Refining a minibinder against a Gordonia DUF2505 protein

A tyrosine on a short helix marks one end of this site on the DUF2505 domain-containing protein from Gordonia jinhuaensis. Beyond it runs a largely hydrophobic groove, bordered by a strand with free backbone hydrogen-bonding groups.

Target sequence: MPIADYWRVLRTSSYWTDLAAGMPTPTSVEEVDIDDGIVDVTLVHTIPEANLPSVVTKIRPGDLLITRTISWRNAVGSLDGEFTATVQGAPASAEGTATVHNSGEGSVEELSGKASVGIPFLGSKIEAMIVENLDELFDSEARVTDEWYTEHRSELAG

Starting binder, 68 residues: SFFFVLFFLFLLLRFTISDFESAARRGSDDDDVEITATFEVLGTYVSEDDGERWYIVDFKLRLTSRRR

Modelled complex:
Amino acid sequence: MPIADYWRVLRTSSYWTDLAAGMPTPTSVEEVDIDDGIVDVTLVHTIPEANLPSVVTKIRPGDLLITRTISWRNAVGSLDGEFTATVQGAPASAEGTATVHNSGEGSVEELSGKASVGIPFLGSKIEAMIVENLDELFDSEARVTDEWYTEHRSELAG
Amino acid sequence: SFFFVLFFLFLLLRFTISDFESAARRGSDDDDVEITATFEVLGTYVSEDDGERWYIVDFKLRLTSRRR
Repeated sequence: MPIADYWRVLRTSSYWTDLAAGMPTPTSVEEVDIDDGIVDVTLVHTIPEANLPSVVTKIRPGDLLITRTISWRNAVGSLDGEFTATVQGAPASAEGTATVHNSGEGSVEELSGKASVGIPFLGSKIEAMIVENLDELFDSEARVTDEWYTEHRSELAG
Repeated sequence: SFFFVLFFLFLLLRFTISDFESAARRGSDDDDVEITATFEVLGTYVSEDDGERWYIVDFKLRLTSRRR
């Protein structure tokens, strides 16, 4: 799909309400601001507690509310984006940038960002071990999380 | 803990991929659209900011749409 068609979809306000209504988890459109060359959207996703893994609900009981902001700009030859995401009642957030450009008969979106989670003080020896082994710990838990997500993806977002 | 960070990140990626796929399919009359996603972790580290410690994951996601 050419980026001109992609831009046309993004600047259609009914697209965002249709997207939200079609999500398998409750999704609301909190804000849509469409101007010449700019689209700003705020979405809130609710993951019911029953659909969360127990390791998550033990840390943070209740429904999980995720607020995403997306800002797109038509920069002629590319679409440039900025995004944020936050979790209600948890010290977790993400932010970054994206670009969409034509590639042959299709398109490519390239997104770069960072995700951050606050940690409590655990003690200097324990924290030093965690810092020195972050890549291994991340890889180990990523594999477990990916297996869970693959098994439950239809229940979360379709 | 690390699981919460990873779970949050996977949800974010899932929503981002879904957004891209939805827009690509609505902008096309052809249901034969292929979506490819490549995810890469660029680095993980701990940062101190305003007296608090943060696990930070730098990442990159590449999404491609094309006709089959």

The binder laid a phenylalanine-rich helix in the groove, reaching that tyrosine, target Y15, and paired its second strand with target S107 to I119. Nothing here was measured: all structures and outcomes were computed. Each trial was compared with the baseline, the best design up to that point.

Trial 1 made W54F/I56V/F59R in the binder's pairing strand. W54 had touched target P91 and S116 to G118, I56 target K114, and F59 target L111, G113 and K114. The variant was predicted to bind far worse and could not be placed reliably. Putting a charge where a ring had covered hydrophobic surface was a plausible cause, though the changes could not be separated.

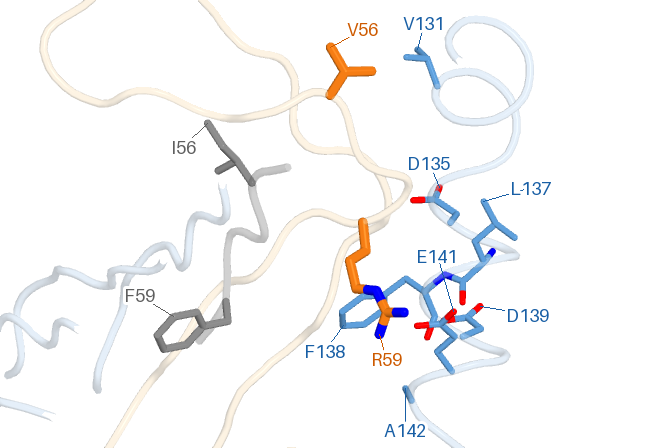
F59R and I56V overlaid on the earlier pose near target L137, F138 and E141, with old side chains gray, new ones orange and target residues blue. In every panel, a dashed line is a polar contact in that particular model; only those that persist from model to model count as bonds in the text.

Trial 2 made D58E in the same strand, where the aspartate had only grazed target G113 and K114. Predicted affinity rose, and this became the baseline. The glutamate packed against target K114, while binder F4 and Y55 picked up target F121 and F138 and a few helix contacts lapsed. The extra methylene probably helped the acidic side chain reach the lysine, although no salt bridge appeared.

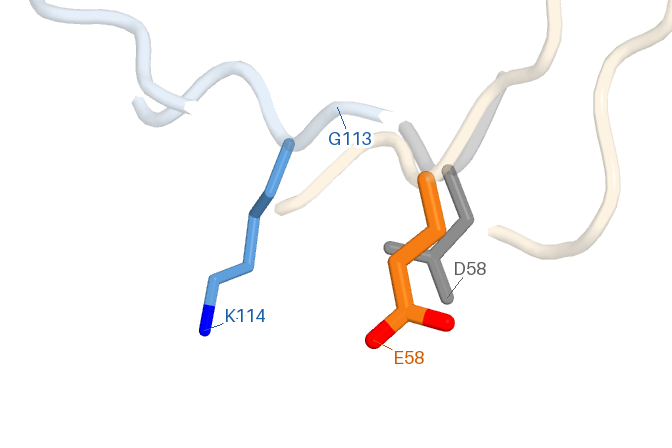
D58E beside target G113 and K114.

Trial 3 tested V57A. The valine had lain against target F138 and made a backbone hydrogen bond to target A115. The change was predicted to be neutral and was set aside. Alanine kept the bond but lost F138, and the pose shifted, bringing binder V5 onto target A115 and S116. Strand pairing runs through the backbone, which may explain why the smaller side chain sufficed.

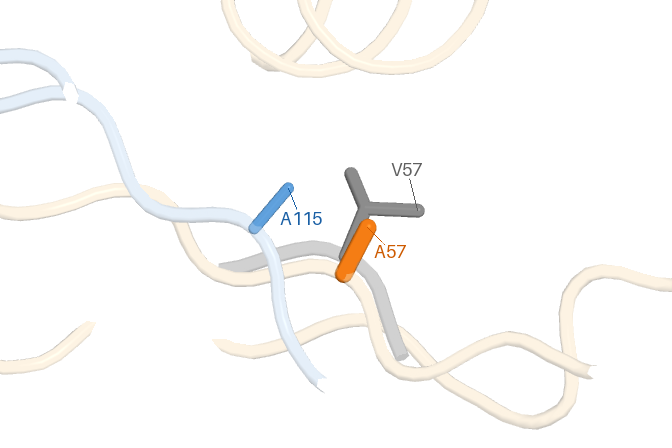
V57A near target A115, with the old binder overlaid on the new pose.

Trial 4 combined S1G/S18F/A23L. At the binder's tip, S1 had touched target I126. Along the helix, S18 had brushed target M23, and A23 had met target Y6, with a backbone hydrogen bond to target Y15. Predicted affinity fell steeply. With no dependable model of the complex, this trial could not distinguish a problem at the tip from crowding along the helix.

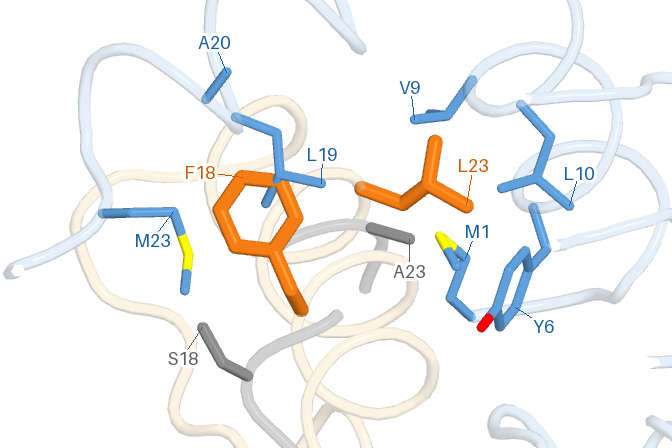
A23L and S18F overlaid on the earlier pose near target Y6, V9, L10, L19 and M23.

Trial 5 made A23V/T44W/Y45T. Binder A23 had sat against target Y6 and Y15; in the first strand, T44 had touched target F138, and Y45 had skimmed target K114 and L134. The set was predicted to diminish binding greatly. Valine added target V9 but lacked the hydrogen bond to Y15, and neither new strand residue held a steady contact. The cost may have come from disturbing that strand, or from valine's branched side chain, which suits helices poorly.

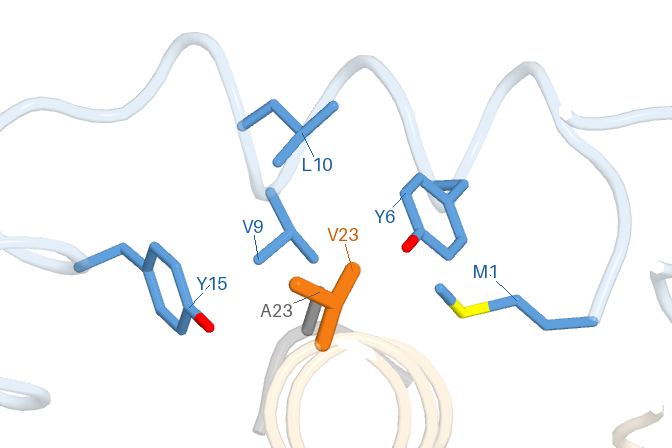
A23V among target Y6, V9, L10 and Y15.

Trial 6 introduced L11E into the helix, where the leucine had rested on target I47 and I66. This was predicted to be strongly deleterious, and no reliable pose emerged. A carboxylate between isoleucines would have to shed water without gaining a charged partner, a likely reason for the loss.

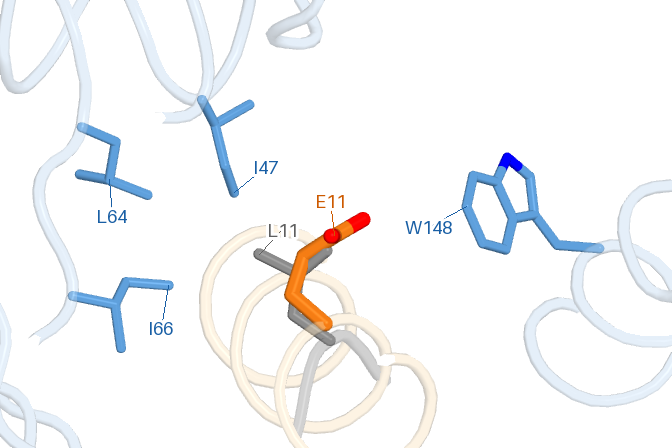
L11E near target I47, L64, I66 and W148.

Trial 7 replaced three binder arginines with R14Q/R26L/R66S. R14 had no consistent partner, and R66 had barely reached target G106. R26 had lain across target V9 and Y15 and formed a salt bridge with target D18. The design was predicted to bind much worse, and its placement was uncertain. R26L was the natural suspect, since arginine offers both a nonpolar stem and a charged tip, and leucine can imitate only the stem.

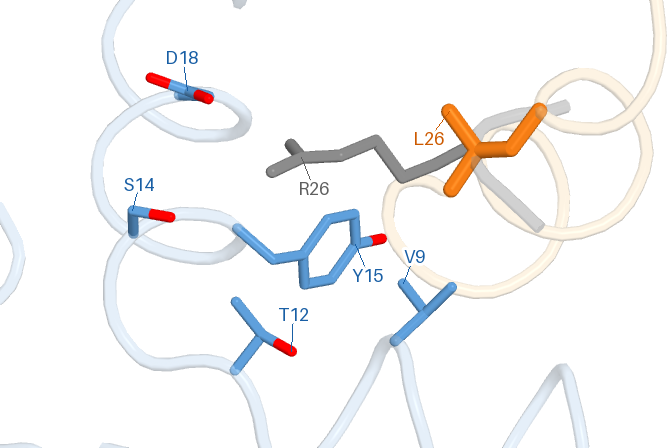
R26L overlaid on the earlier pose near target V9, Y15 and D18.

Trial 8 made L6K/F7Y/E58Q. Binder L6 had touched target E141, F7 had nestled against target L52, P53 and V56, and E58 had met target K114. Predicted affinity fell sharply, and the model found no convincing arrangement. Adding a charge and a hydroxyl to the helix's greasy face may have hurt, as may removing the negative charge beside K114.

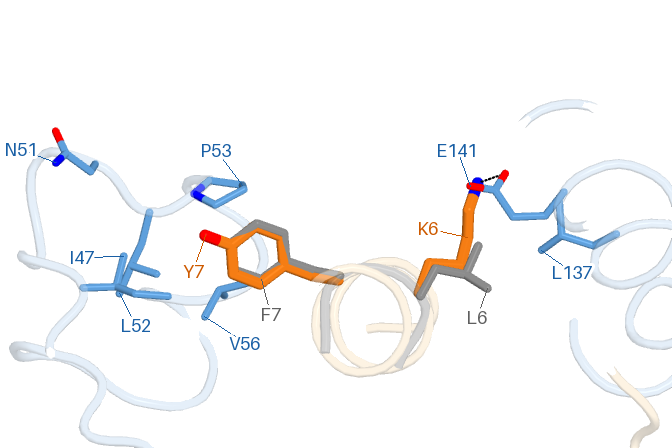
F7Y and L6K near target L52, P53, V56, L137 and E141.

Trial 9 tested S1Y, replacing the binder serine that had touched target I126. It was predicted to be highly deleterious. The tyrosine only skirted target I59 and I119, the pose moved, and binder F4 and L11 lost target F121 and I47. Since the variant carrying S1G had also fared badly, serine itself may matter, perhaps by capping the helix, though the contacts did not establish this.

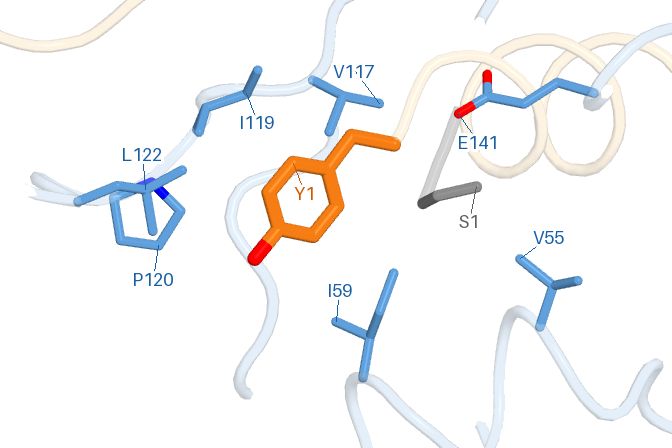
S1Y near target V55, I59, I119 and L122.

Trial 10 combined A23W/I56R/F59L. Binder A23 had faced target Y6 and Y15, I56 target K114 and S116, and F59 target L111, G113 and K114. The variant was predicted to bind far worse and had no trustworthy pose. Tryptophan may have been too bulky, arginine may have repelled K114, or leucine may have been a poor substitute for the flat ring.

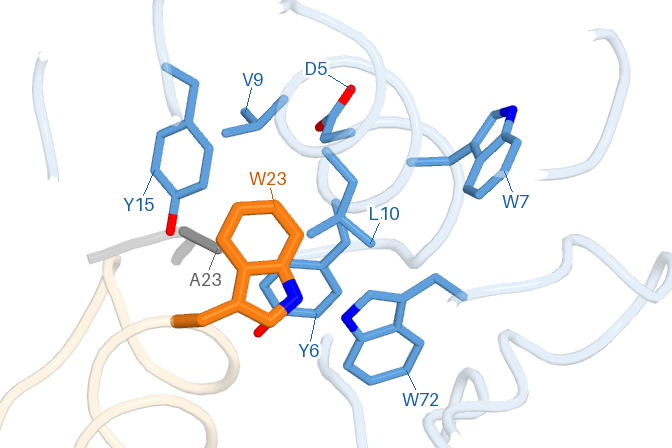
A23W among target Y6, V9, L10 and Y15.

Trial 11 made V5T/F59Q/K60N. Binder V5 had packed against target V117 and L122, F59 against target L111, G113 and K114, and K60 against target S112. Together they were predicted to diminish binding severely, leaving the complex poorly defined. Polar groups in place of two hydrophobic side chains were a likely cause. Each variant lacking F59 had now fared badly, though always with other changes present.

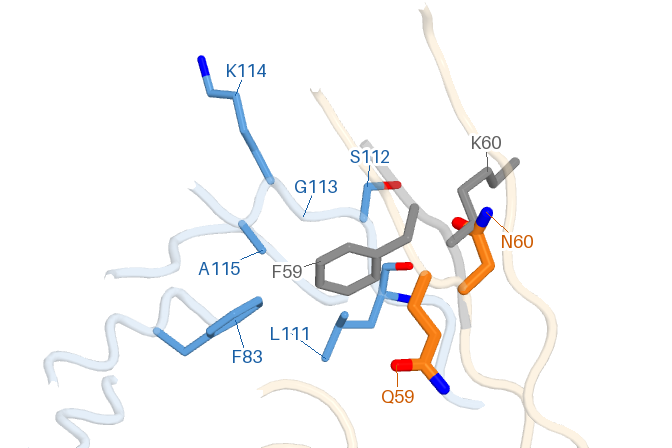
F59Q and K60N overlaid on the earlier pose near target F83 and L111 to A115.

Trial 12 tested S65A at the end of the pairing strand. The serine had hydrogen-bonded to target S107 through both backbone and side chain. Predicted affinity held level, so the baseline stayed. Alanine preserved the backbone bond, suggesting that the hydroxyl had added little.

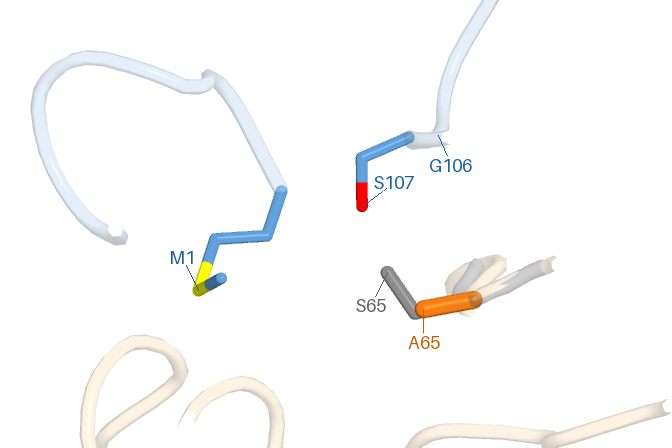
S65A beside target G106 and S107.

Trial 13 brought together S18F/V57A/S65A. Binder S18 had scarcely touched target M23, V57 had met target F138 and paired with target A115, and S65 had bonded to target S107. The combination was predicted to boost binding and became the baseline. The new ring spread over target L19, G22, M23 and P24, and both alanines kept their backbone bonds. Because each alanine change had been neutral alone, the gain probably came from F18 covering nonpolar surface that serine could not reach.

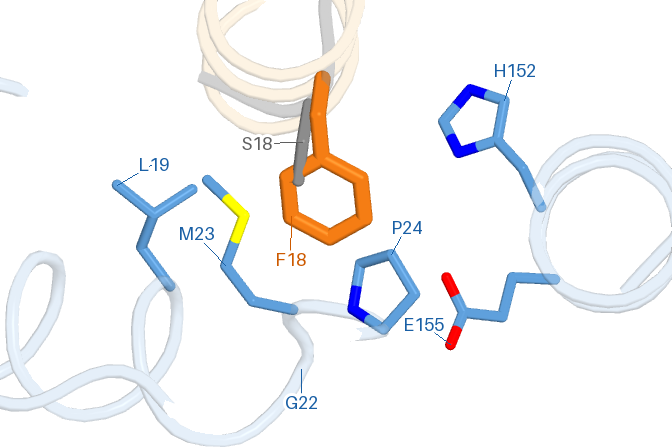
S18F against target L19, G22, M23 and P24.

Trial 14 made A23L/G27A/W54T. Binder A23 had contacted target Y6 and Y15, G27 had grazed target M1, D5, R8 and V9, and W54 had lain on target P91, V117 and G118. This design was predicted to bind better and took over as the baseline. Leucine filled the space among target Y6, V9, L10 and Y15 while keeping the backbone hydrogen bond, A27 packed on target D5 and Y6, and T54 made only glancing contact. Leucine and alanine both favor helices, so a steadier, snugger helix end was a plausible explanation, though no change was isolated. With S18F and A23L now accepted together, S1G became the main suspect in trial 4.

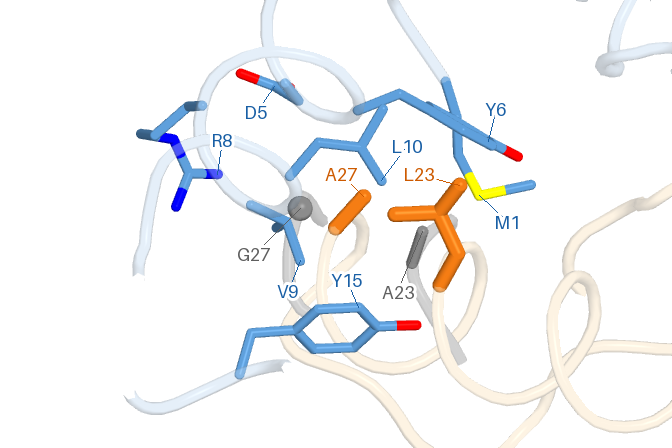
A23L and G27A among target D5, Y6, V9, L10 and Y15.

Trial 15 combined S28T/E52G/T64V. Binder S28 had touched target M1, E52 had hovered near target P91 and G118 to P120, and T64 had brushed target S107 and V108. The set was predicted to be neutral and was not kept. T28 retained target M1, G52 remained marginal, and V64 packed on target E105 and V108. These positions lay on the rim of the interface, where small differences probably counted for little.

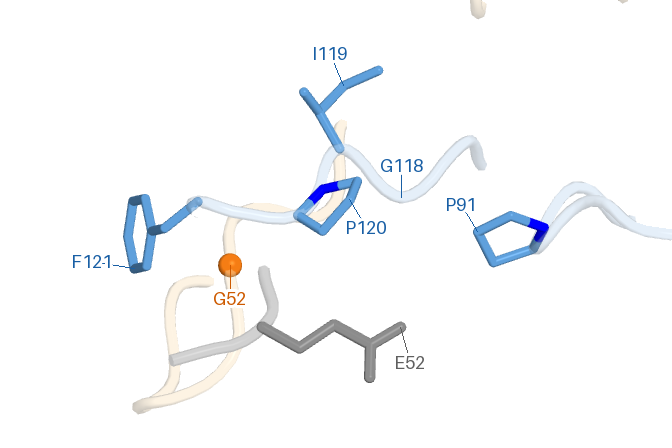
E52G near target P91 and G118 to F121.

Trial 16 made F10Y/F18R/T64V. Binder F10 had packed on target L137, F138 and E141, F18 on target L19 and G22 to P24, and T64 had lightly touched target S107 and V108. Predicted affinity was about unchanged, and the baseline stood. Y10 had no steady partner, R18 kept only target M23, and V64 met target E105. Binder L11 and D19 regained contacts with target I66 and Y15, but why losing so much ring packing cost so little remained unclear.

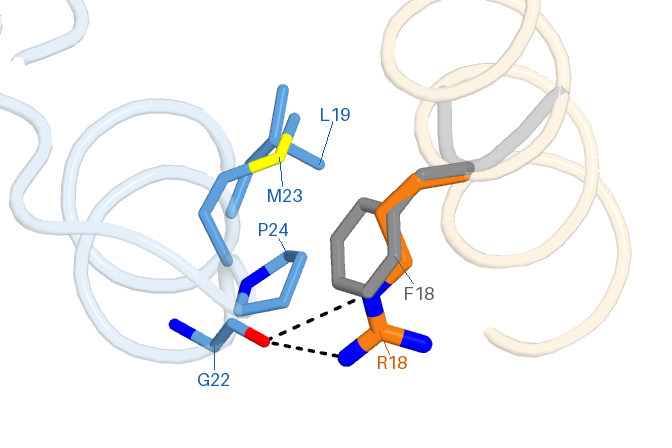
F18R beside target L19, G22, M23 and P24.

The best design was that of trial 14, carrying S18F/A23L/G27A/W54T/V57A/D58E/S65A. It was predicted to bind far better than the start, with a confidently modelled interface.

Final sequence: SFFFVLFFLFLLLRFTIFDFESLARRASDDDDVEITATFEVLGTYVSEDDGERTYIAEFKLRLTARRR

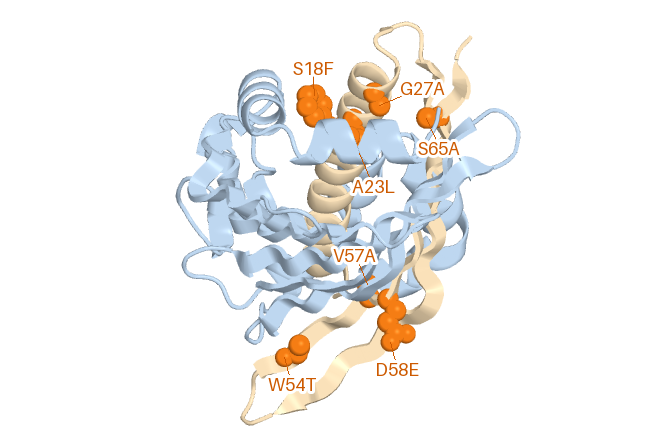
The final complex, with the target pale blue, the binder pale orange and side chains that differ from the start as orange spheres.

The predictions favored a hydrophobic helix in the groove and a strand paired along its edge. Binder F3, F4, F7, F8, L11 and F15 lined the groove, and the best designs kept F59 over target L111. Further along the helix, the favored set was leucine at 23 among target Y6, V9, L10 and Y15, alanine at 27, and R26 and D19 paired with target D18 and R68. Phenylalanine at 18 appeared useful but replaceable. On the strand, glutamate at 58 was preferred to aspartate beside target K114, while alanine was enough at 57 and 65, where the backbone did the pairing.

The clearest things to avoid, by prediction, were a negative charge at binder position 11 and tyrosine in place of S1. Evidence from combined changes also argued for caution with glycine at 1, polar residues at 5 to 7, tryptophan at 23, and any replacement of R26 or F59.